Minibinder mutants against a gammaproteobacterial GRAM domain-containing protein

A loop tyrosine, with its broad ring and hydroxyl, was the most distinctive residue at this site on a GRAM domain-containing protein from Gammaproteobacteria. Nearby strands offered small and branched nonpolar side chains, with charged residues alongside. All structures and effects on binding here were a model's predictions, not measurements.

Target sequence: MESQTIKSTVAAVQNGVARADGKLSLTVSDLSFVPYNTQLGLGPYSIPRGEITKVEKCLGKGGGIMPVTRDALRITLDGGKQFEFILANPEDWLALLTA

Starting binder, 91 residues: SRRRFRRTDRRLLRIVREFEGEGGLKIEFVVDLREMSPREAAEMARNFIELKRPEYEFAKRYGFRRYVRLMDEFIEALREMIEALEEMIRQ

The two are predicted to dock like this:
Amino acid sequence: MESQTIKSTVAAVQNGVARADGKLSLTVSDLSFVPYNTQLGLGPYSIPRGEITKVEKCLGKGGGIMPVTRDALRITLDGGKQFEFILANPEDWLALLTA
Amino acid sequence: SRRRFRRTDRRLLRIVREFEGEGGLKIEFVVDLREMSPREAAEMARNFIELKRPEYEFAKRYGFRRYVRLMDEFIEALREMIEALEEMIRQ
Repeated sequence: MESQTIKSTVAAVQNGVARADGKLSLTVSDLSFVPYNTQLGLGPYSIPRGEITKVEKCLGKGGGIMPVTRDALRITLDGGKQFEFILANPEDWLALLTA
Repeated sequence: SRRRFRRTDRRLLRIVREFEGEGGLKIEFVVDLREMSPREAAEMARNFIELKRPEYEFAKRYGFRRYVRLMDEFIEALREMIEALEEMIRQ
């Protein structure tokens, strides 16, 4: 199902020390992440915007051998499930996701 | 070849670099010009450089030489891709 993309960027999803680079896309209804490397077991993810209860800045992790290096966004859903994305210009995305 | 990124007839532009024989570190960037304009693709490539900049600068400061070499090549490939995409915009 194709929806109008409001914004997209490259991002890294993180889970503990694991990271995957990919494309993060926002439509009116969904926030979607599609990893470039499907063999890492991180994504794809489709997050209904209506289920998002909180978006906040958090620390980006170094992915094993690298230290914590930059801000990320943590997205919390109904029921407490969380996703964390490292991306450029996180303030722009925070504004869009909380508008 | 002098081109540091792969481009196919189907307008897929891809850069992949991986530590030889060690696994665990693979860096990949892909844009599909059937799904986005050259302008959008160039912006995504620039955003990827910014996404990787903190780790790259840390690696340079603390002497992670293999990672720095891999990132040097990857960033140069991204810059070359950006130039090619900007040429498309001008035409």

Each mutant carried changes to the binder and was compared with the parent, the best design up to that point.

L51V+Y67L was likely a large setback. In the parent, binder L51 on helix 3 lay against target V10, A11, I86 and L87, and binder Y67 on helix 4 touched target M66. Both replacements were smaller and may have left gaps, but the mutant could not be placed reliably on the target.

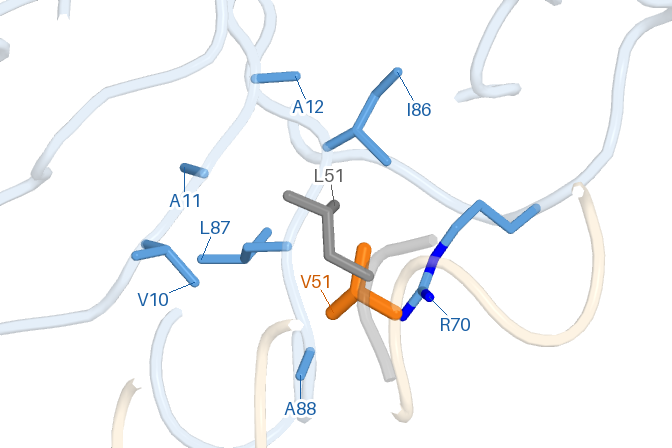
L51V overlaid on the parent's pose near target V10, A11, I86 and L87, with the old side chain gray, the new one orange and target residues blue. Only one of the repeated predictions is pictured each time, with dashes for its possible hydrogen bonds; the text goes by what most predictions agree on, which may be fewer bonds.

Once L51A+E55K was in the sequence, predicted affinity was much lower. Alanine removed most of the leucine's nonpolar surface, while lysine put a positive charge where binder E55 had formed a salt bridge with target R19. Either could explain the lack of a dependable pose.

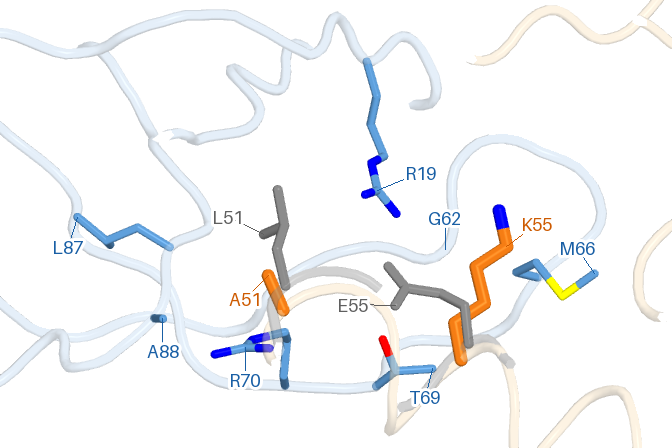
L51A+E55K overlaid on the parent's pose near target R19, M66 and L87.

F29V+L51I likely made the binder far looser than the parent. The ring of binder F29, on helix 2, had rested against target V10 and Y36. Valine has less reach, and isoleucine branches closer to the backbone than leucine, so staying hydrophobic was apparently not enough. The binding mode became uncertain.

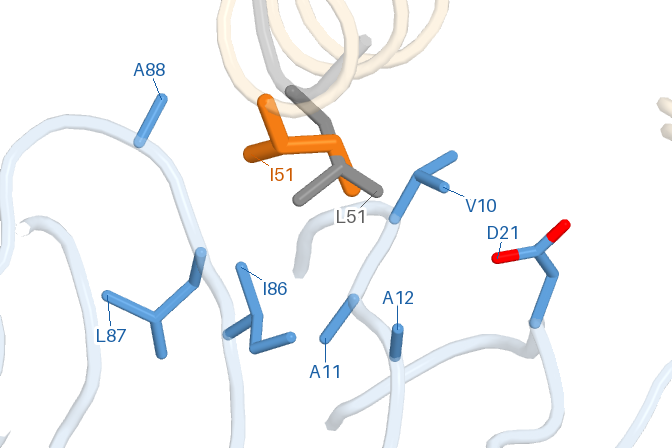
L51I beside target V10, A11, I86 and L87.

I27E+V30I was likely a setback. On helix 2, binder I27 had grazed target D21 and binder V30 had touched target Y36. The model found no convincing arrangement, perhaps because glutamate approached another acid or isoleucine crowded the tyrosine.

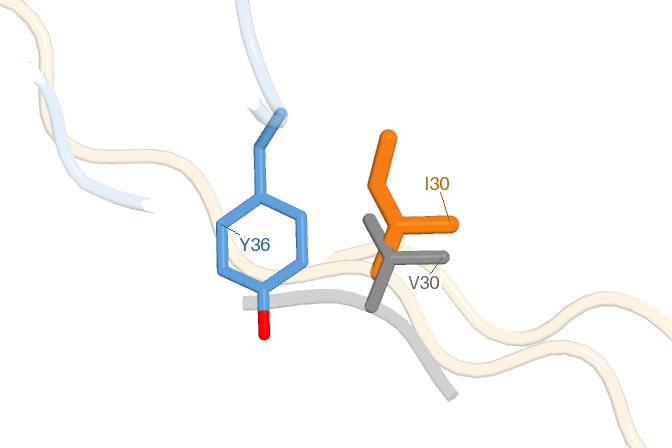
V30I beside target Y36.

With A45I+A84V in place, expected affinity fell steeply. Neither binder alanine, on helices 3 and 4, had kept contact with the target, so contacts did not explain why the pose became unreliable. Bulkier side chains may have disturbed the binder's own packing.

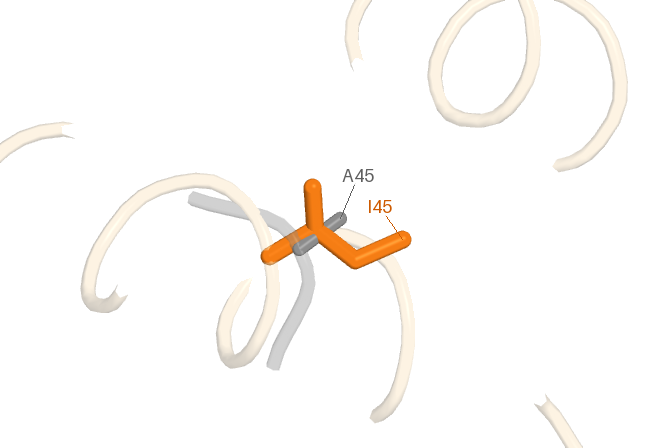
A45I overlaid on the parent's pose, with no target residue close enough to draw.

N47H+E55N likely loosened binding greatly. Binder N47 on helix 3 had touched target A88, and binder E55 had paired with target R19 while leaning on M66. Histidine added bulk, and neutral asparagine could not make the salt bridge. No trustworthy complex emerged to separate these effects.

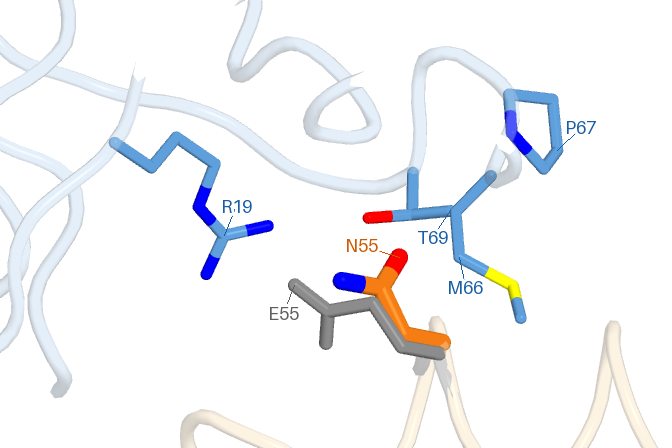
E55N overlaid on the parent's pose near target R19, M66, P67 and T69.

E28Q+L51F was likely a step backward. Glutamine removed the charge from binder E28, which had lain against target Y36, and phenylalanine brought a rigid ring to the leucine's nonpolar patch. The ring may have fitted poorly, though the pose was too uncertain to tell.

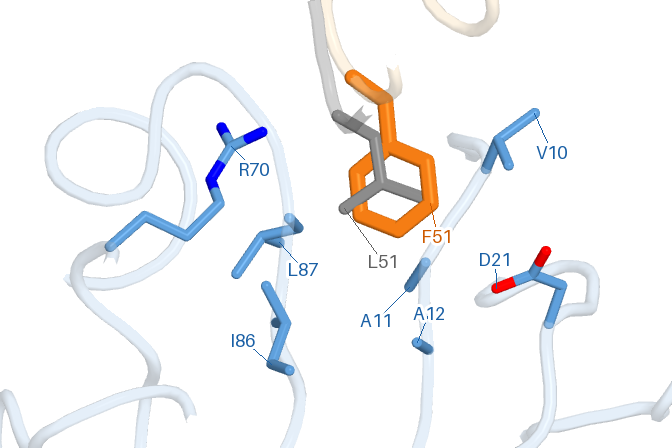
L51F beside target V10, A11, I86 and L87.

Once F48Q+E50D was introduced, computed affinity was far lower, with no well-defined pose. On helix 3, binder F48 had covered target V10 and D21, and binder E50 had shared a backbone-mediated hydrogen bond with target R70. Glutamine gave up aromatic packing and aspartate favors helices less than glutamate, both plausible costs.

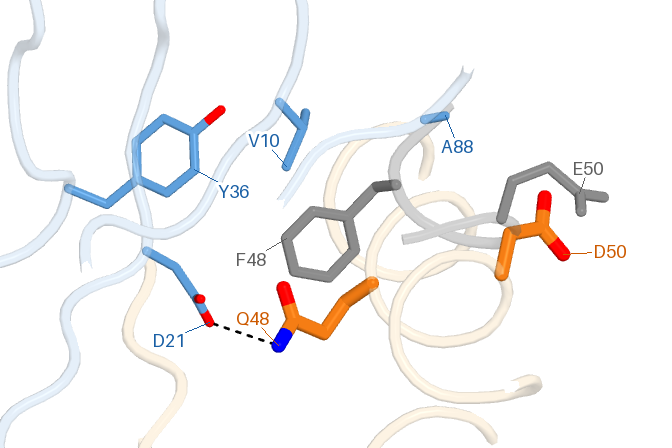
F48Q+E50D near target V10, D21, Y36 and A88.

V30N+K52Y likely made the binder looser than the parent. Asparagine put a polar group at the binder's contact with target Y36. Tyrosine removed the charge of binder K52, which had sat near the like-charged target R19 but also formed a salt bridge with target D21. Losing that pairing may have contributed, although the mutant's placement was unresolved.

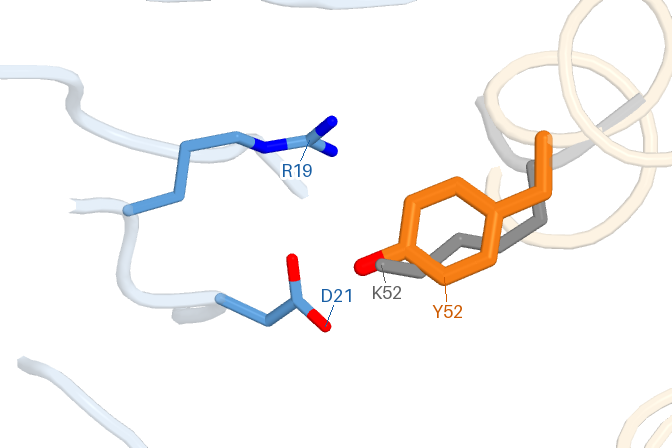
K52Y overlaid on the parent's pose near target R19 and D21.

M44G+F64Y was likely a major setback. Binder M44 on helix 3 had stretched across target T9, V10 and K23, whereas binder F64, in a loop, only brushed target I65. Glycine erases a side chain and destabilizes helices, making it the likelier reason the model could not settle on a pose.

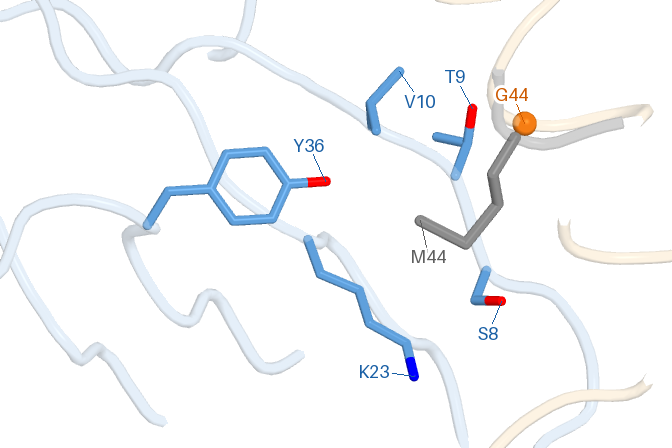
M44G overlaid on the parent's pose near target S8, T9, V10 and K23.

After I27M+F29N, predicted affinity was much lower. Methionine altered the binder's marginal contact with target D21, while small, polar asparagine replaced the ring against target V10 and Y36. As with the earlier valine, losing that ring may have helped leave the complex poorly defined.

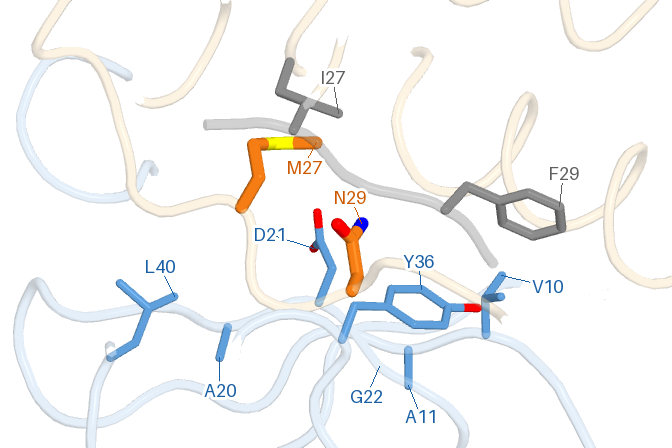
I27M+F29N overlaid on the parent's pose near target V10, D21 and Y36.

G24E+L25E likely made the binder tighter, and this mutant became the parent. Neither helix 2 position held a steady target contact before or after, so direct contacts did not account for the gain. Replacing glycine with glutamate may have steadied the helix.

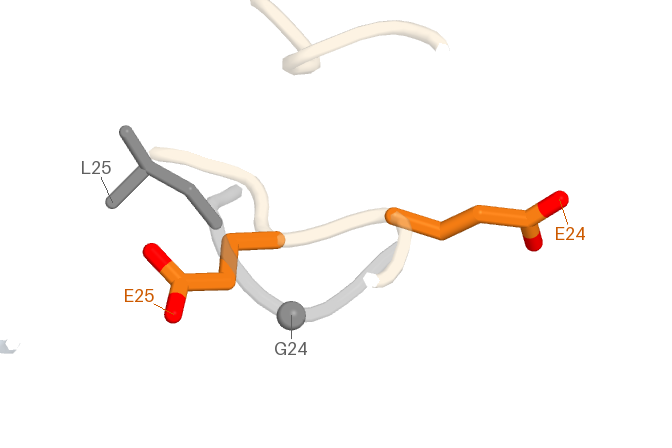
G24E+L25E, with the old binder overlaid on the new pose and no target residue close enough to draw.

E20P+V31K was likely a large improvement, and both changes were carried forward in the next parent. Neither the loop proline nor the helix 2 lysine contacted the target steadily, and nor had the residues they replaced. Elsewhere, binder E25 gained packing and a backbone hydrogen bond with target D21, despite their like charges. Binder V30 lost contact with target Y36, binder L51 with target L87, and binder Y67 with target I65. The pair may have acted indirectly, by stiffening the loop or shifting helix 2.

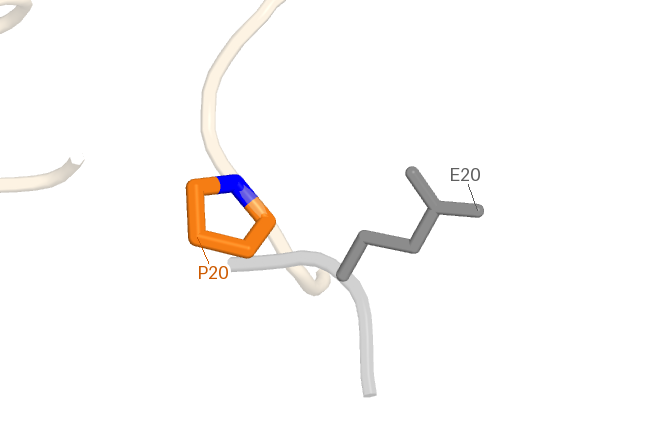
E20P, with no target residue close enough to draw.

Once I27V+F64Y was in the sequence, expected affinity was essentially unchanged, and the parent was kept. Binder position 27 stayed clear of the target, and tyrosine at binder position 64 leaned on target I65 as phenylalanine had. The added hydroxyl seemed tolerated.

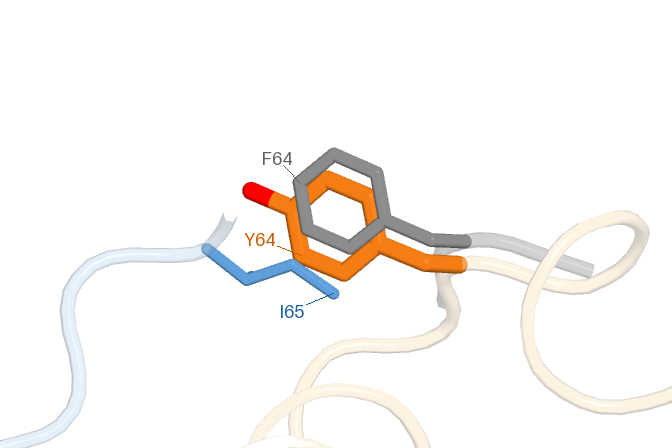
F64Y beside target I65.

E25V+L51N likely made the binder far looser. Binder E25 had touched target D21, Y36 and N37, and valine has no side-chain group to hydrogen-bond with the D21 backbone. Asparagine brought an amide to the nonpolar patch of target V10, A11 and I86. Either loss could explain why no credible pose remained.

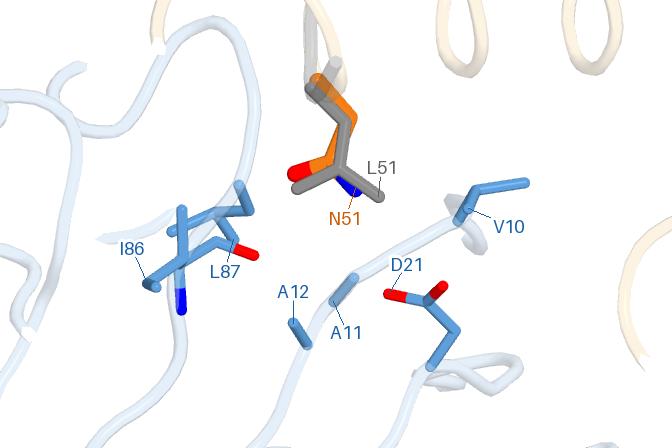
L51N beside target V10, A11, I86 and L87.

F29H+F64Y was likely a severe setback. The binder's new histidine still touched target Y36 but lost V10, and its tyrosine no longer held target I65. Since F64Y had been tolerated alongside I27V, histidine was the stronger suspect, its smaller, more polar ring presumably covering the valine poorly.

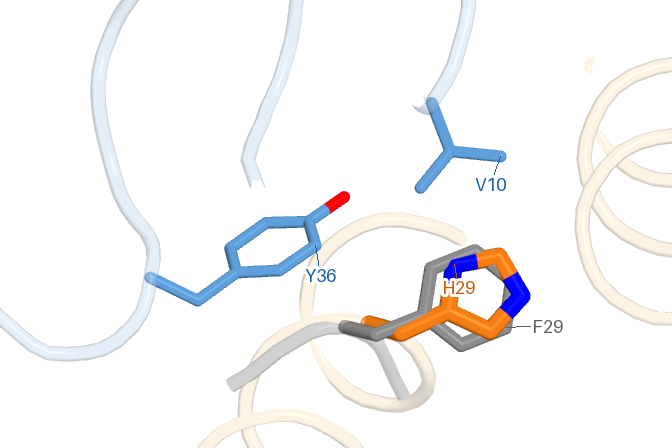
F29H beside target V10 and Y36.

With M36D+N47F, predicted affinity dropped sharply. Binder M36, in a loop, had skimmed target K23, but aspartate formed no lasting contact. Binder N47 had hydrogen-bonded to target T9 and touched A88. Phenylalanine gave up that bond and lay on target I86, L87 and A88 in a different pose, so the added nonpolar contact apparently did not compensate.

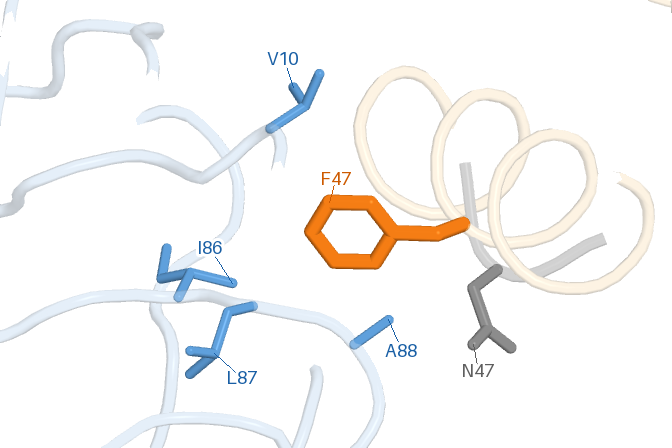
N47F near target V10, I86, L87 and A88, with the old binder overlaid on the new pose.

The best design overall carried E20P+G24E+L25E+V31K. It was predicted to bind far better than the start, with a confidently modelled interface.

Final binder: SRRRFRRTDRRLLRIVREFPGEGEEKIEFVKDLREMSPREAAEMARNFIELKRPEYEFAKRYGFRRYVRLMDEFIEALREMIEALEEMIRQ

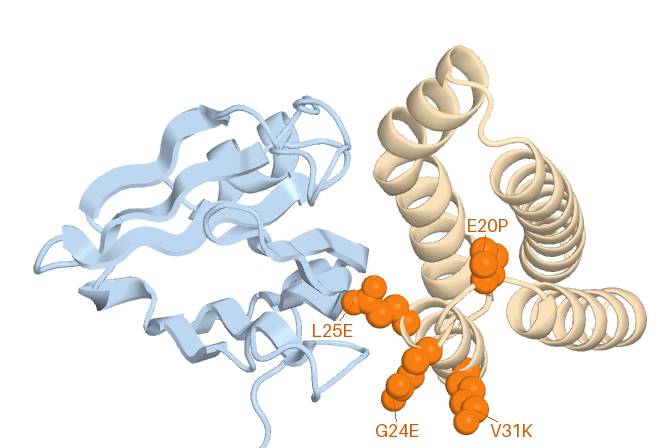
The final complex, with the target pale blue, the binder pale orange and the side chains that differ from the start as orange spheres.

The predictions favored nonpolar cover for target V10 from binder F29, M44, F48 and L51, with leucine also reaching target A11 and I86 and the F29 ring reaching target Y36. Binder E25, E28 and D32 surrounded that tyrosine, D32 hydrogen-bonding to it and pairing with target K23. The other favored polar contacts were binder N47 with target T9, binder K52 with target D21, and binder E25 with the D21 backbone. Along target I65, M66 and P67, the model placed binder F64, E55 and F58, with tyrosine also acceptable at 64.

The predictions argued against smaller or polar residues at binder positions 29, 44 and 48, any tested replacement of L51, losing the acid at 55, and added bulk at 45, 47 or 84. Because changes came in pairs, these preferences remained inferences. Both predicted gains arose at positions then lacking steady target contact, which favored keeping the nonpolar center intact while tuning helix 2 and the loop before it.